The antibody Fv considered here covers a mixed surface on an RNA-binding protein from Bacteroidota. Two helices and a stretch of strand present leucine, methionine, valine and tyrosine side chains, and the adjoining loops add a polar border of histidine, asparagine and glutamine.

The target sequence is MRIHISNLHSNMLESDLQRLFSSYGEVEDVELVRDKLNNRSHGRAYVKMPVSGQAELAVSGLNGMVLQGKKIAVEQVMYDPVPHSSWSHTRDM

The starting design is VH: EVQLVESGGGVVQPGGSLRLSCVASGFTFSSYAMNWVRQAPGKGLEWVAFVGSGGIPKYYAESVRGRFTISRDDSKNTVFLQMDSLRPEDTAIYYCAKSSDDGERKQLLSVFDHWGQGTLVTVSS VL: QSALTQPASVSGSPGQSITISCTGTTSDVEDLYYVSWYQQHPGKAPKAIIFDNSKRASGISNRFSGSKFGNTASLTISGLQAEDEADYYCAAPSLSFEYLFGGGTKVTVL

Predicted structure:
């Protein structure tokens, strides 16, 4: 199951997202959407969790959570994302 | 009135194990996240671990990750800290602390509005 | 070293005002927005006095005030009294999902 996260703090790292989601289950891949000119996050990311029940628990547990003053949105997506940054790389590409 | 009572502290050799307990009363325990915070003799405060109101998520300070496990039993109003592979630097008073957020604001790691009196853990050869 | 930097000590005379600073020093706490302050008297458990940067905890005197500007939080104690002599800790959640305490400030009433 692929998960989209938005409204992240610009200093958020992929390792931070790995840690956040790993409490809910196995995380296969984490991709932050970054601006290629300054390598800053656009506040969006994708997380892949292979076990659907764990991914559903993560979505329901994390959606609407306030992190560093920002209310994050966490939702399931049914398609492979088109990278907004040249820094993005996934196995499915 | 909120009360938190820690127990299970003691003296243990390096590499040993201890399990701390904290019994809570005076609030709806199952609605709140719980924490452990430690303070080495003559030192400052160090947050150790967090457990969410549903038993997930769980987060740990880097210094204890892989060695300590936080858990809760809502039927007994109790939070636990299982401490394995103990080291001399784990010597501290361990406080149980209640997070202020009841899930309405969904604030991870909110202020600790109530504290127990602590239990002493000494790791010494 | 510590991601939240506080002075080791601050002193003042009775009736004066003092201010304790707390500065985020890493990208993990660069936007320091959920600052809490804790008071600890010797041999006692800590007590929350300020949360959400500036809100007083229940039962805390209005002599205690908190503020934040940029990456620095401040605790101000006005009308300093002998009972204010204690250790004071700032704290904030980090981007790495840790709760970080400052190193603590010993307040002395002269």
């Amino acid at each position: 199951m692929r998960i989209h996260i938005s409204n992240l703090h610009s200093n958020m790292l992929e390792s931070d997202l790995q840690r956040l989601f790993s409490s809910y289950g196995e995380v296969e891949d984490v991709e932050l959407v970054r601006d290629k000119l300054n390598n800053r996050s656009h506040g969006r990311a994708y997380v892949k969790m292979p076990v659907s029940g764990q991914a559903e628990l993560a979505v329901s547990g994390l959606n609407g959570m306030v992190l560093q003053g920002k209310k994050i949105a966490v939702e399931q997506v049914m398609y492979d994302p088109v990278p907004h940054s040249s820094w993005s790389h996934t196995r499915d590409m | 009135e909120v009360q938190l009572v820690e127990s299970g502290g003691g003296v243990v050799q390096p590499g040993g194990s201890l399990r701390l307990s904290c019994v809570a009363s005076g609030f709806t325990f199952s609605s709140y996240a719980m924490n452990w915070v430690r303070q080495a003799p003559g030192k400052g405060l160090e947050w150790v671990a967090f457990v969410g109101s549903g038993g997930i998520p769980k987060y740990y300070a880097e210094s204890v990750r892989g060695r300590f496990t936080i858990s809760r039993d809502d039927s007994k109003n109790t939070v636990f800290l299982q401490m394995d592979s103990l080291r001399p630097e784990d010597t501290a008073i361990y406080y149980c602390a209640k997070s202020s957020d009841d899930g309405e604001r969904k604030q991870l790691l909110s202020v600790f509005d109530h504290w127990g009196q602590g239990t002493l853990v000494t790791v010494s050869s | 070293q510590s991601a939240l930097t506080q002075p080791a000590s601050v002193s003042g005379s009775p009736g004066q005002s003092i201010t304790i600073s707390c500065t985020g020093t890493t990208s993990d706490v660069e936007d320091l927005y959920y600052v809490s302050w804790y008071q600890q008297h010797p041999g006692k458990a800590p007590k929350a006095i300020i949360f959400d940067n500036s809100k007083r905890a229940s039962g805390i005197s209005n002599r205690f005030s908190g503020s934040k500007f940029g990456n620095t939080a401040s605790l101000t104690i006005s009308g300093l009294q002998a009972e204010d002599e204690a250790d004071y800790y700032c704290a904030a959640p980090s981007l790495s999902f840790e709760y970080l305490f400052g190193g603590g400030t010993k307040v002395t009433v002269l």

Residues are numbered sequentially along each chain, without an antibody numbering scheme, and those of the binder are marked heavy or light. At the start, CDR-H2 lies against target L20, S23 and Y24, while CDR-H3 follows the target from N63 to L67. CDR-L1 and CDR-L3 meet the loops bearing target H9, N11 and Q68, and light F97 reaches target M12, D16, L20 and L67. All structures and binding outcomes here are computed predictions, and none has been measured.

The first round swaps Y to D at position 33 of the light chain and is expected to leave affinity about the same. The tyrosine rests against target Q68 and G69, whereas the shorter aspartate reaches only G69. Light D31 gains a backbone hydrogen bond to target Q68, but heavy K106 loses its backbone bond with target V66, and light F97 loses contact with target M12. These changes may offset one another. The starting design remains the running best.

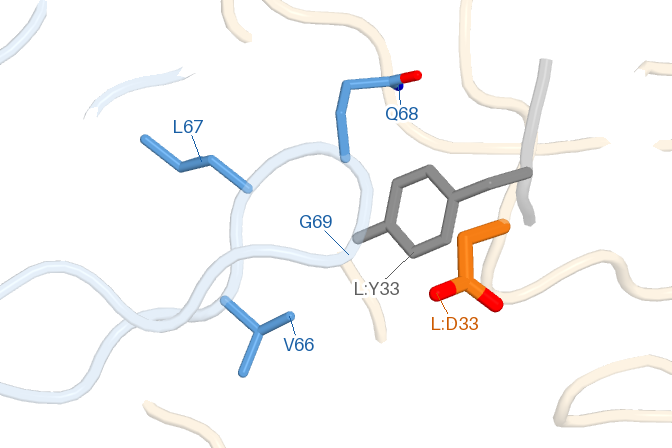
Light Y to D at position 33 is shown beside target V66, L67, Q68 and G69, with the old side chain gray, the new one orange and the target residues blue. The close-ups each come from a single predicted structure, whose polar contacts are dashed; a bond that most other predictions lack is treated as absent in the text.

In the second round, Y to H at position 59 of the heavy chain is expected to reduce affinity. This CDR-H2 tyrosine lies against target L20 and S23 and hydrogen-bonds to the backbone of L20. The variant cannot be placed reliably on the target, but histidine is plausibly too short to supply both the packing and the bond. The tyrosine stays.

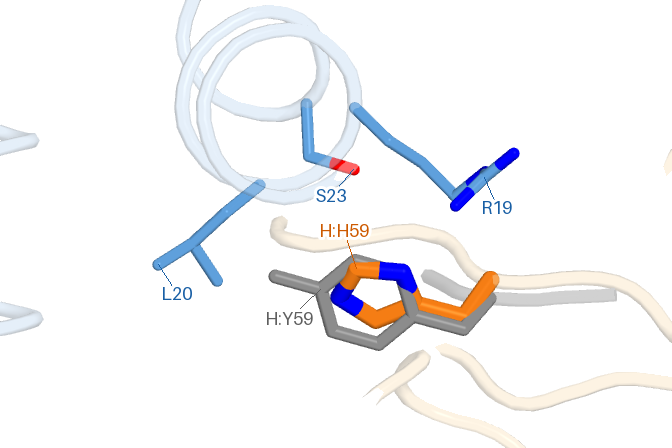
Heavy Y to H at position 59 appears with target R19, L20 and S23.

The third round tries S to T at position 94 of the light chain, with no appreciable change in predicted affinity. Either residue only grazes target Q68, so the added methyl group seems to have little to engage. Nearby, light F97 trades contact with target M12 for contact with R19. The swap is not kept.

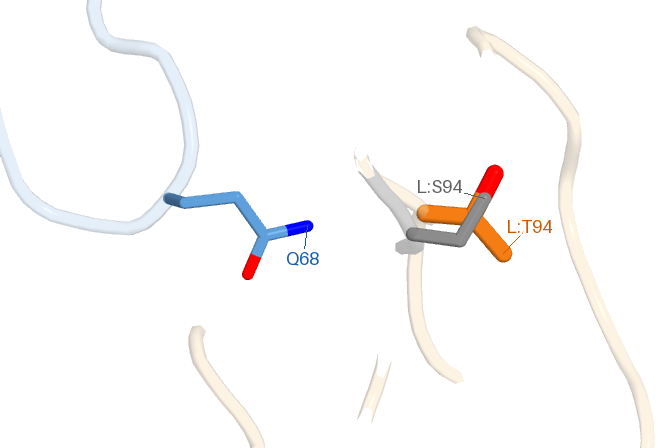
Light S to T at position 94 is drawn next to target Q68.

The fourth round pairs P to L at position 57 of the heavy chain with F to Y at position 97 of the light chain, and is expected to hurt severely. In the running best, the proline sits against target Y24 and the phenylalanine occupies a largely nonpolar patch. No dependable structure emerges for the variant. Burying a hydroxyl could be costly, as could loosening CDR-H2 by removing its proline, but the effects cannot be separated. Both swaps are discarded.

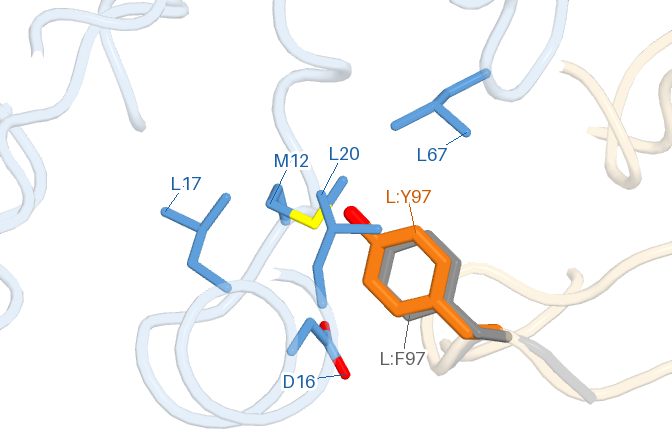
Light F to Y at position 97 is overlaid on the earlier design's pose, among target M12, D16, L17, L20 and L67.

The fifth round makes a single swap, F to E at position 97 of the light chain, which is expected to reduce affinity sharply. The ring that contacts target M12, D16, L20 and L67 gives way to a carboxylate. Although the new binding geometry is uncertain, a negative charge would probably be poorly solvated among these side chains and repelled by target D16. The running best is unchanged.

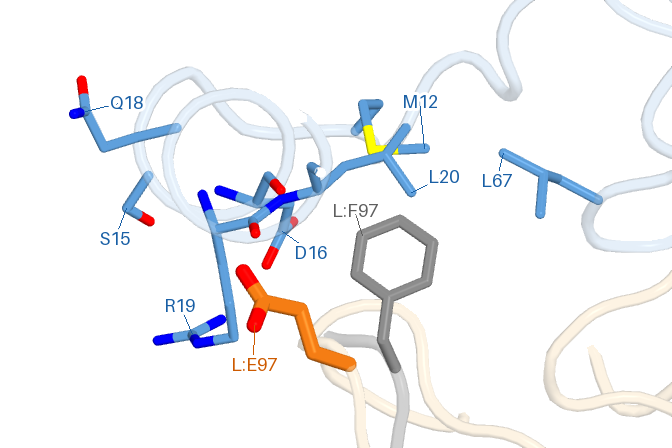
Light F to E at position 97 is superimposed on the earlier design's pose, with target residues including M12, D16, R19, L20 and L67.

In the sixth round, I to K at position 56 of the heavy chain and L to I at position 95 of the light chain are together expected to make little difference. The lysine still lies against target Y24, presumably through the hydrocarbon part of its side chain. The isoleucine retains the leucine's contacts with target H9, N11 and Q68 and adds M12, while light S94 gains a backbone hydrogen bond to target Q68. The added contacts bring no predicted benefit, and neither swap is retained.

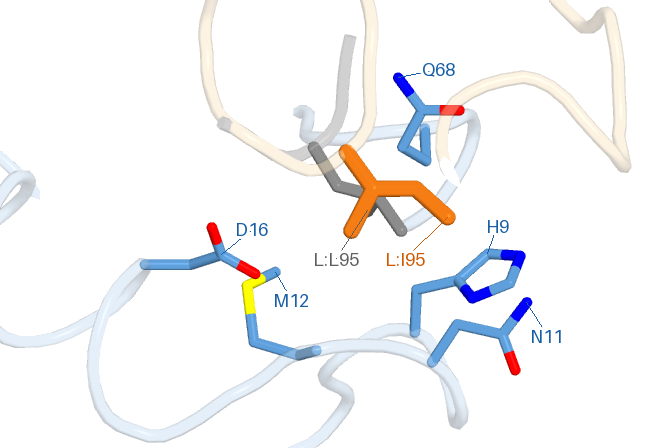
Light L to I at position 95 is shown among target H9, N11, M12, D16 and Q68.

The seventh round combines P to W at position 57 of the heavy chain with F to N at position 97 of the light chain, a pair expected to hurt greatly. The variant has no trustworthy placement. Tryptophan may be too bulky for the proline's place beside target Y24, and asparagine may be too polar for target L20 and L67. Either or both could be responsible, and both are dropped.

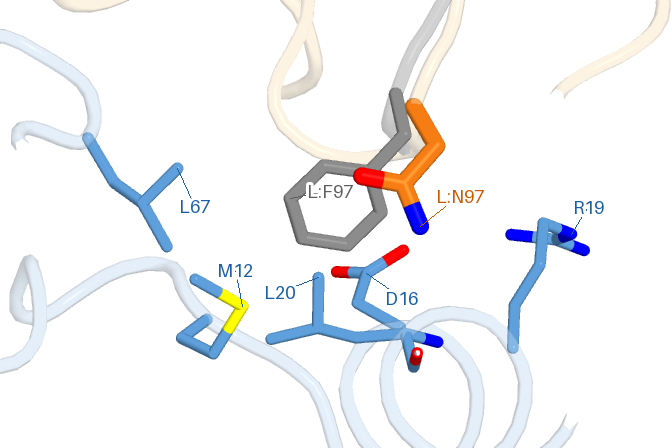
Light F to N at position 97 is laid onto the earlier design's pose near target M12, D16, R19, L20 and L67.

Y to L at position 33 of the light chain, the swap of the eighth round, is expected to reduce affinity. What replaces the tyrosine's contacts with target Q68 and G69 cannot be modelled with confidence. Since aspartate is tolerated here, loss of the ring is an insufficient explanation, and this site may instead prefer a side chain with a polar group. The leucine is set aside.

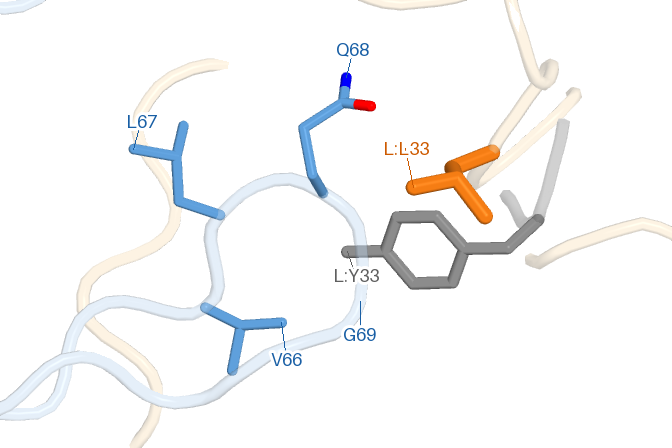
Light Y to L at position 33 appears alongside target V66, L67, Q68 and G69.

The ninth round introduces L to I at position 108 of the heavy chain and S to L at position 96 of the light chain, and is expected to reduce affinity substantially. Heavy L108 ordinarily presses against target L67, while light S96 only skims target D16 and R19. The variant's contacts are unresolved. Branching closer to the backbone might spoil the fit in CDR-H3, or leucine might sit badly beside the charged helix residues. Neither swap goes forward.

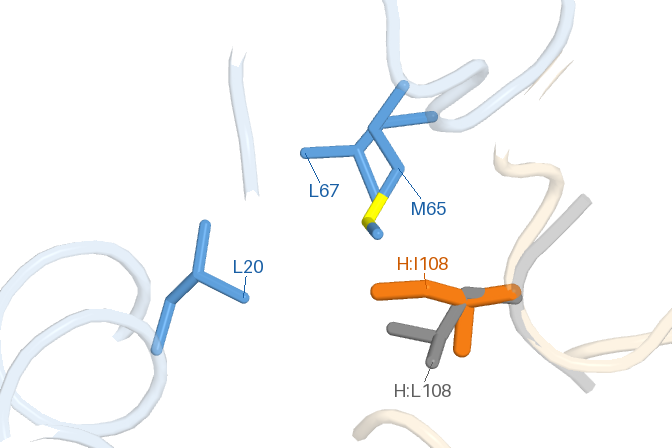
Heavy L to I at position 108 is drawn with target L20, M65 and L67.

In the tenth round, P to D at position 93 of the light chain is expected to enhance affinity. Proline bonds to target Q68 through its backbone alone. Aspartate keeps that hydrogen bond and adds one from its side chain, a carboxylate being a natural acceptor for a glutamine amide. This apparently outweighs the loss of heavy K106's contacts with target N63 and G64. The variant becomes the running best.

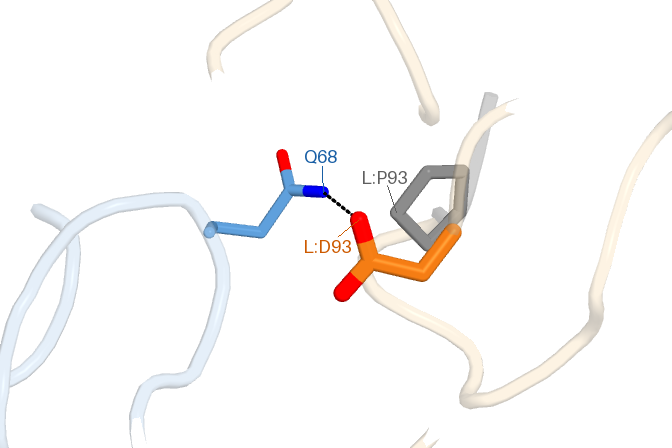
Light P to D at position 93 is shown with target Q68.

The eleventh round makes two light-chain swaps, S to G at position 27 and D to T at position 93, which are expected to hurt. Light position 27 has only marginal contact with target N11 before and after. Threonine retains the backbone bond to target Q68 but loses the side-chain bond, and heavy K106 gains contacts with target S60, N63 and G64 without making up the difference. This fits a useful role for the aspartate, although added flexibility from glycine may also matter. Light S27 and D93 remain.

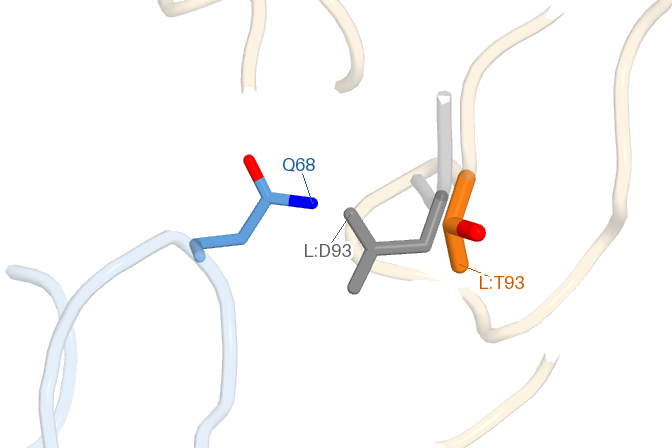
Light D to T at position 93 appears beside target Q68.

For the twelfth round, R to Y at position 105 of the heavy chain accompanies L to H at position 95 of the light chain, and the pair is expected to reduce affinity steeply. The arginine merely brushes target V66, whereas the leucine nestles among target H9, N11 and Q68. A flat, polar histidine might fit that space poorly, but without a reliable structure the tyrosine cannot be excluded as the cause. Both are rejected.

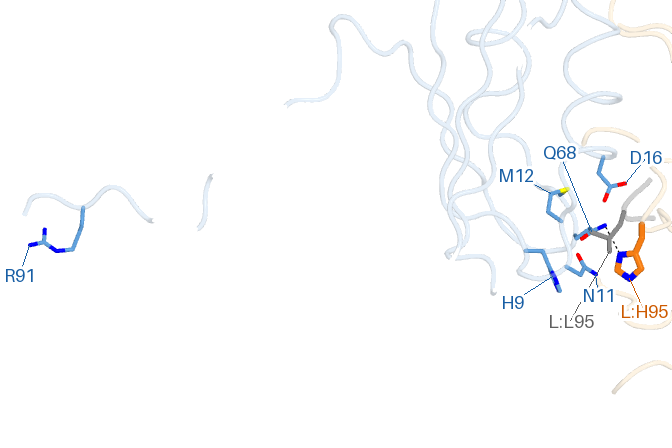
Light L to H at position 95 is drawn with target H9, N11, M12, D16, Q68 and R91.

The thirteenth round swaps R to V at position 105 of the heavy chain and F to V at position 97 of the light chain, and is expected to help. Heavy V105 makes a nonpolar contact with target V66, which the arginine scarcely reaches. Light V97 keeps target L20 but gives up D16 and L67, suggesting that a hydrophobic residue here need not be aromatic. Elsewhere, heavy R65 settles against target R19, heavy L108 reaches target L62, and light D93 bonds to the backbone of target Q68. Neither swap can be credited alone, and both enter the running best.

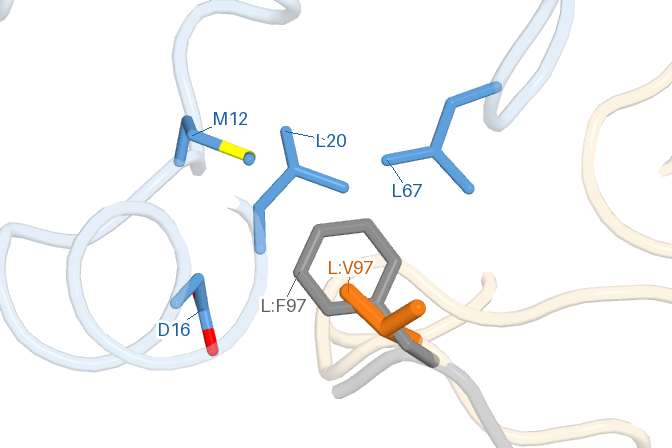
Light F to V at position 97 is shown among target M12, D16, L20 and L67.

In the fourteenth round, A to G at position 33 of the heavy chain and Y to D at position 33 of the light chain are jointly expected to enhance affinity. The heavy residue, in CDR-H1, has no stable target contact in either form, and the light swap lessens contact with target G69. Heavy K106, however, gains hydrogen bonds to the backbone of target S60, G61 and N63. Meanwhile heavy L108 loses its contact with target L62 and its backbone bond with V66, and light D93 loses its bond to the backbone of target Q68. Because the light swap alone is neutral in the first round, the benefit may depend on the glycine or on the intervening swaps. Both are carried forward.

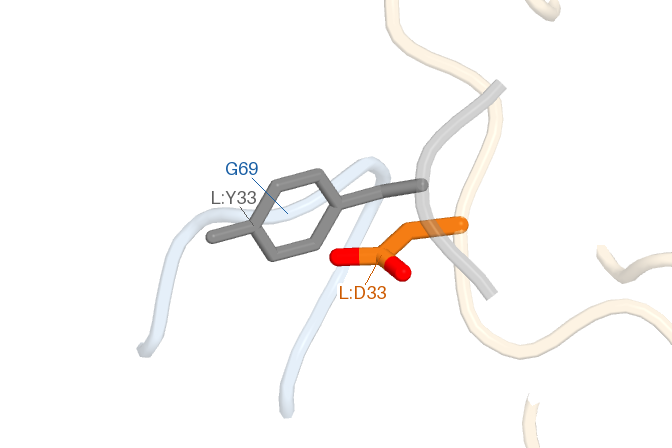
Light Y to D at position 33 is drawn beside target G69.

The fifteenth round, Q to R at position 107 of the heavy chain, is expected neither to help nor to hurt. Both residues make only glancing contact with target M65 and V66, whose side chains offer no partner for a positive charge. The glutamine is retained.

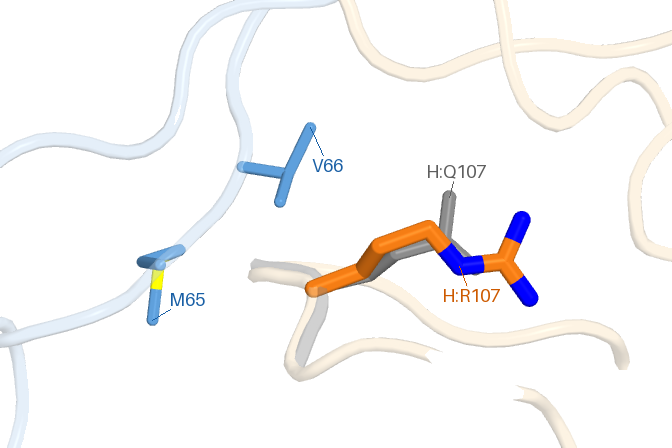
Heavy Q to R at position 107 appears with target M65 and V66.

In the sixteenth round, L to F at position 109 of the heavy chain is expected to enhance affinity. Neither residue touches the target consistently, so the contacts do not explain the result, though the larger ring might brace CDR-H3 within the antibody. The phenylalanine joins the running best.

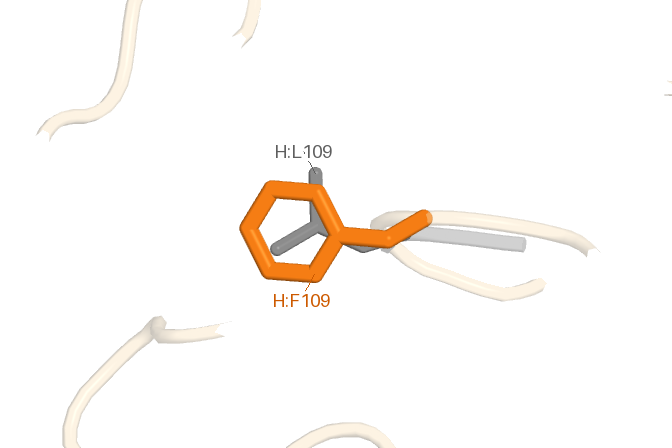
Heavy L to F at position 109 is shown with no target residue near enough to draw.

The seventeenth round couples K to L at position 58 of the heavy chain with S to K at position 96 of the light chain, and predicted affinity is essentially unchanged. The heavy residue hydrogen-bonds to target S23 and the light residue to target R19, before and after. Both bonds use the binder's backbone, which probably explains why they survive these swaps. Neither is adopted.

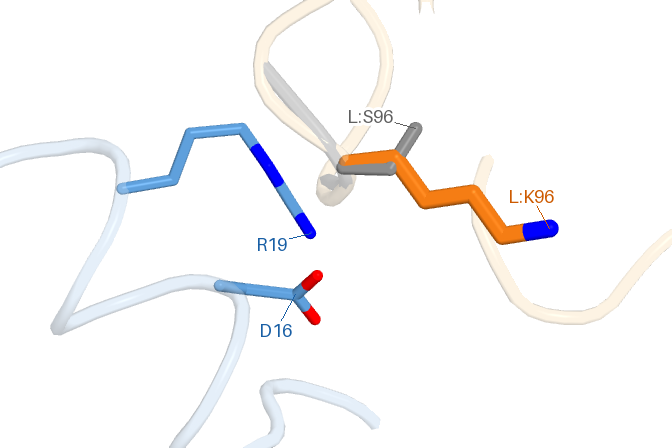
Light S to K at position 96 is drawn near target D16 and R19.

The best design overall is that of the sixteenth round, which is expected to bind far better than the start. Its heavy chain carries A to G at position 33, R to V at position 105 and L to F at position 109. Its light chain carries Y to D at position 33, P to D at position 93 and F to V at position 97.

Its sequence is VH: EVQLVESGGGVVQPGGSLRLSCVASGFTFSSYGMNWVRQAPGKGLEWVAFVGSGGIPKYYAESVRGRFTISRDDSKNTVFLQMDSLRPEDTAIYYCAKSSDDGEVKQLFSVFDHWGQGTLVTVSS VL: QSALTQPASVSGSPGQSITISCTGTTSDVEDLDYVSWYQQHPGKAPKAIIFDNSKRASGISNRFSGSKFGNTASLTISGLQAEDEADYYCAADSLSVEYLFGGGTKVTVL

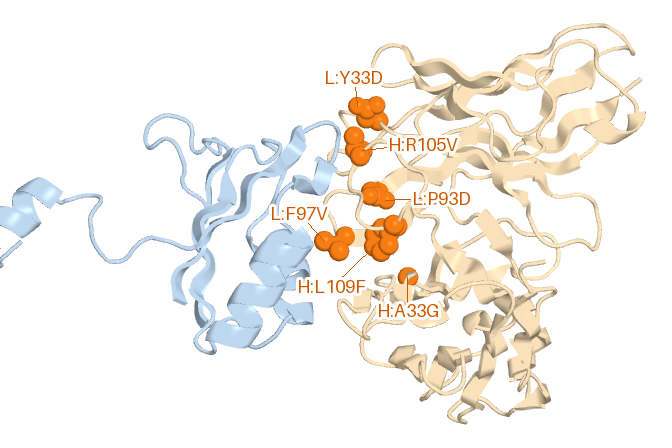
The whole final complex is shown with the target pale blue, the binder pale orange and the side chains that differ from the start as orange spheres.

Against this target, the predictions favor nonpolar packing bordered by well-placed hydrogen bonds. Hydrophobic residues suit light 97 against target L20, heavy 105 against target V66, and heavy 108 against target L20, M65 and L67, while light 95 accepts leucine or isoleucine. Among the polar contacts, the preferred residues are tyrosine at heavy 59 and aspartate at light 93, although only the latter's backbone bond to target Q68 persists in the final model. Heavy K106, never varied, bonds to the target backbone, and CDR-L1 engages target H9, N11 and Q68. Phenylalanine is favored at heavy 109 despite lacking steady contact.

The predictions disfavor glutamate at light 97, histidine at heavy 59 and leucine at light 33. On the less certain evidence of paired swaps, they also argue against other polar residues at light 97, replacing heavy P57 or L108, and histidine at light 95.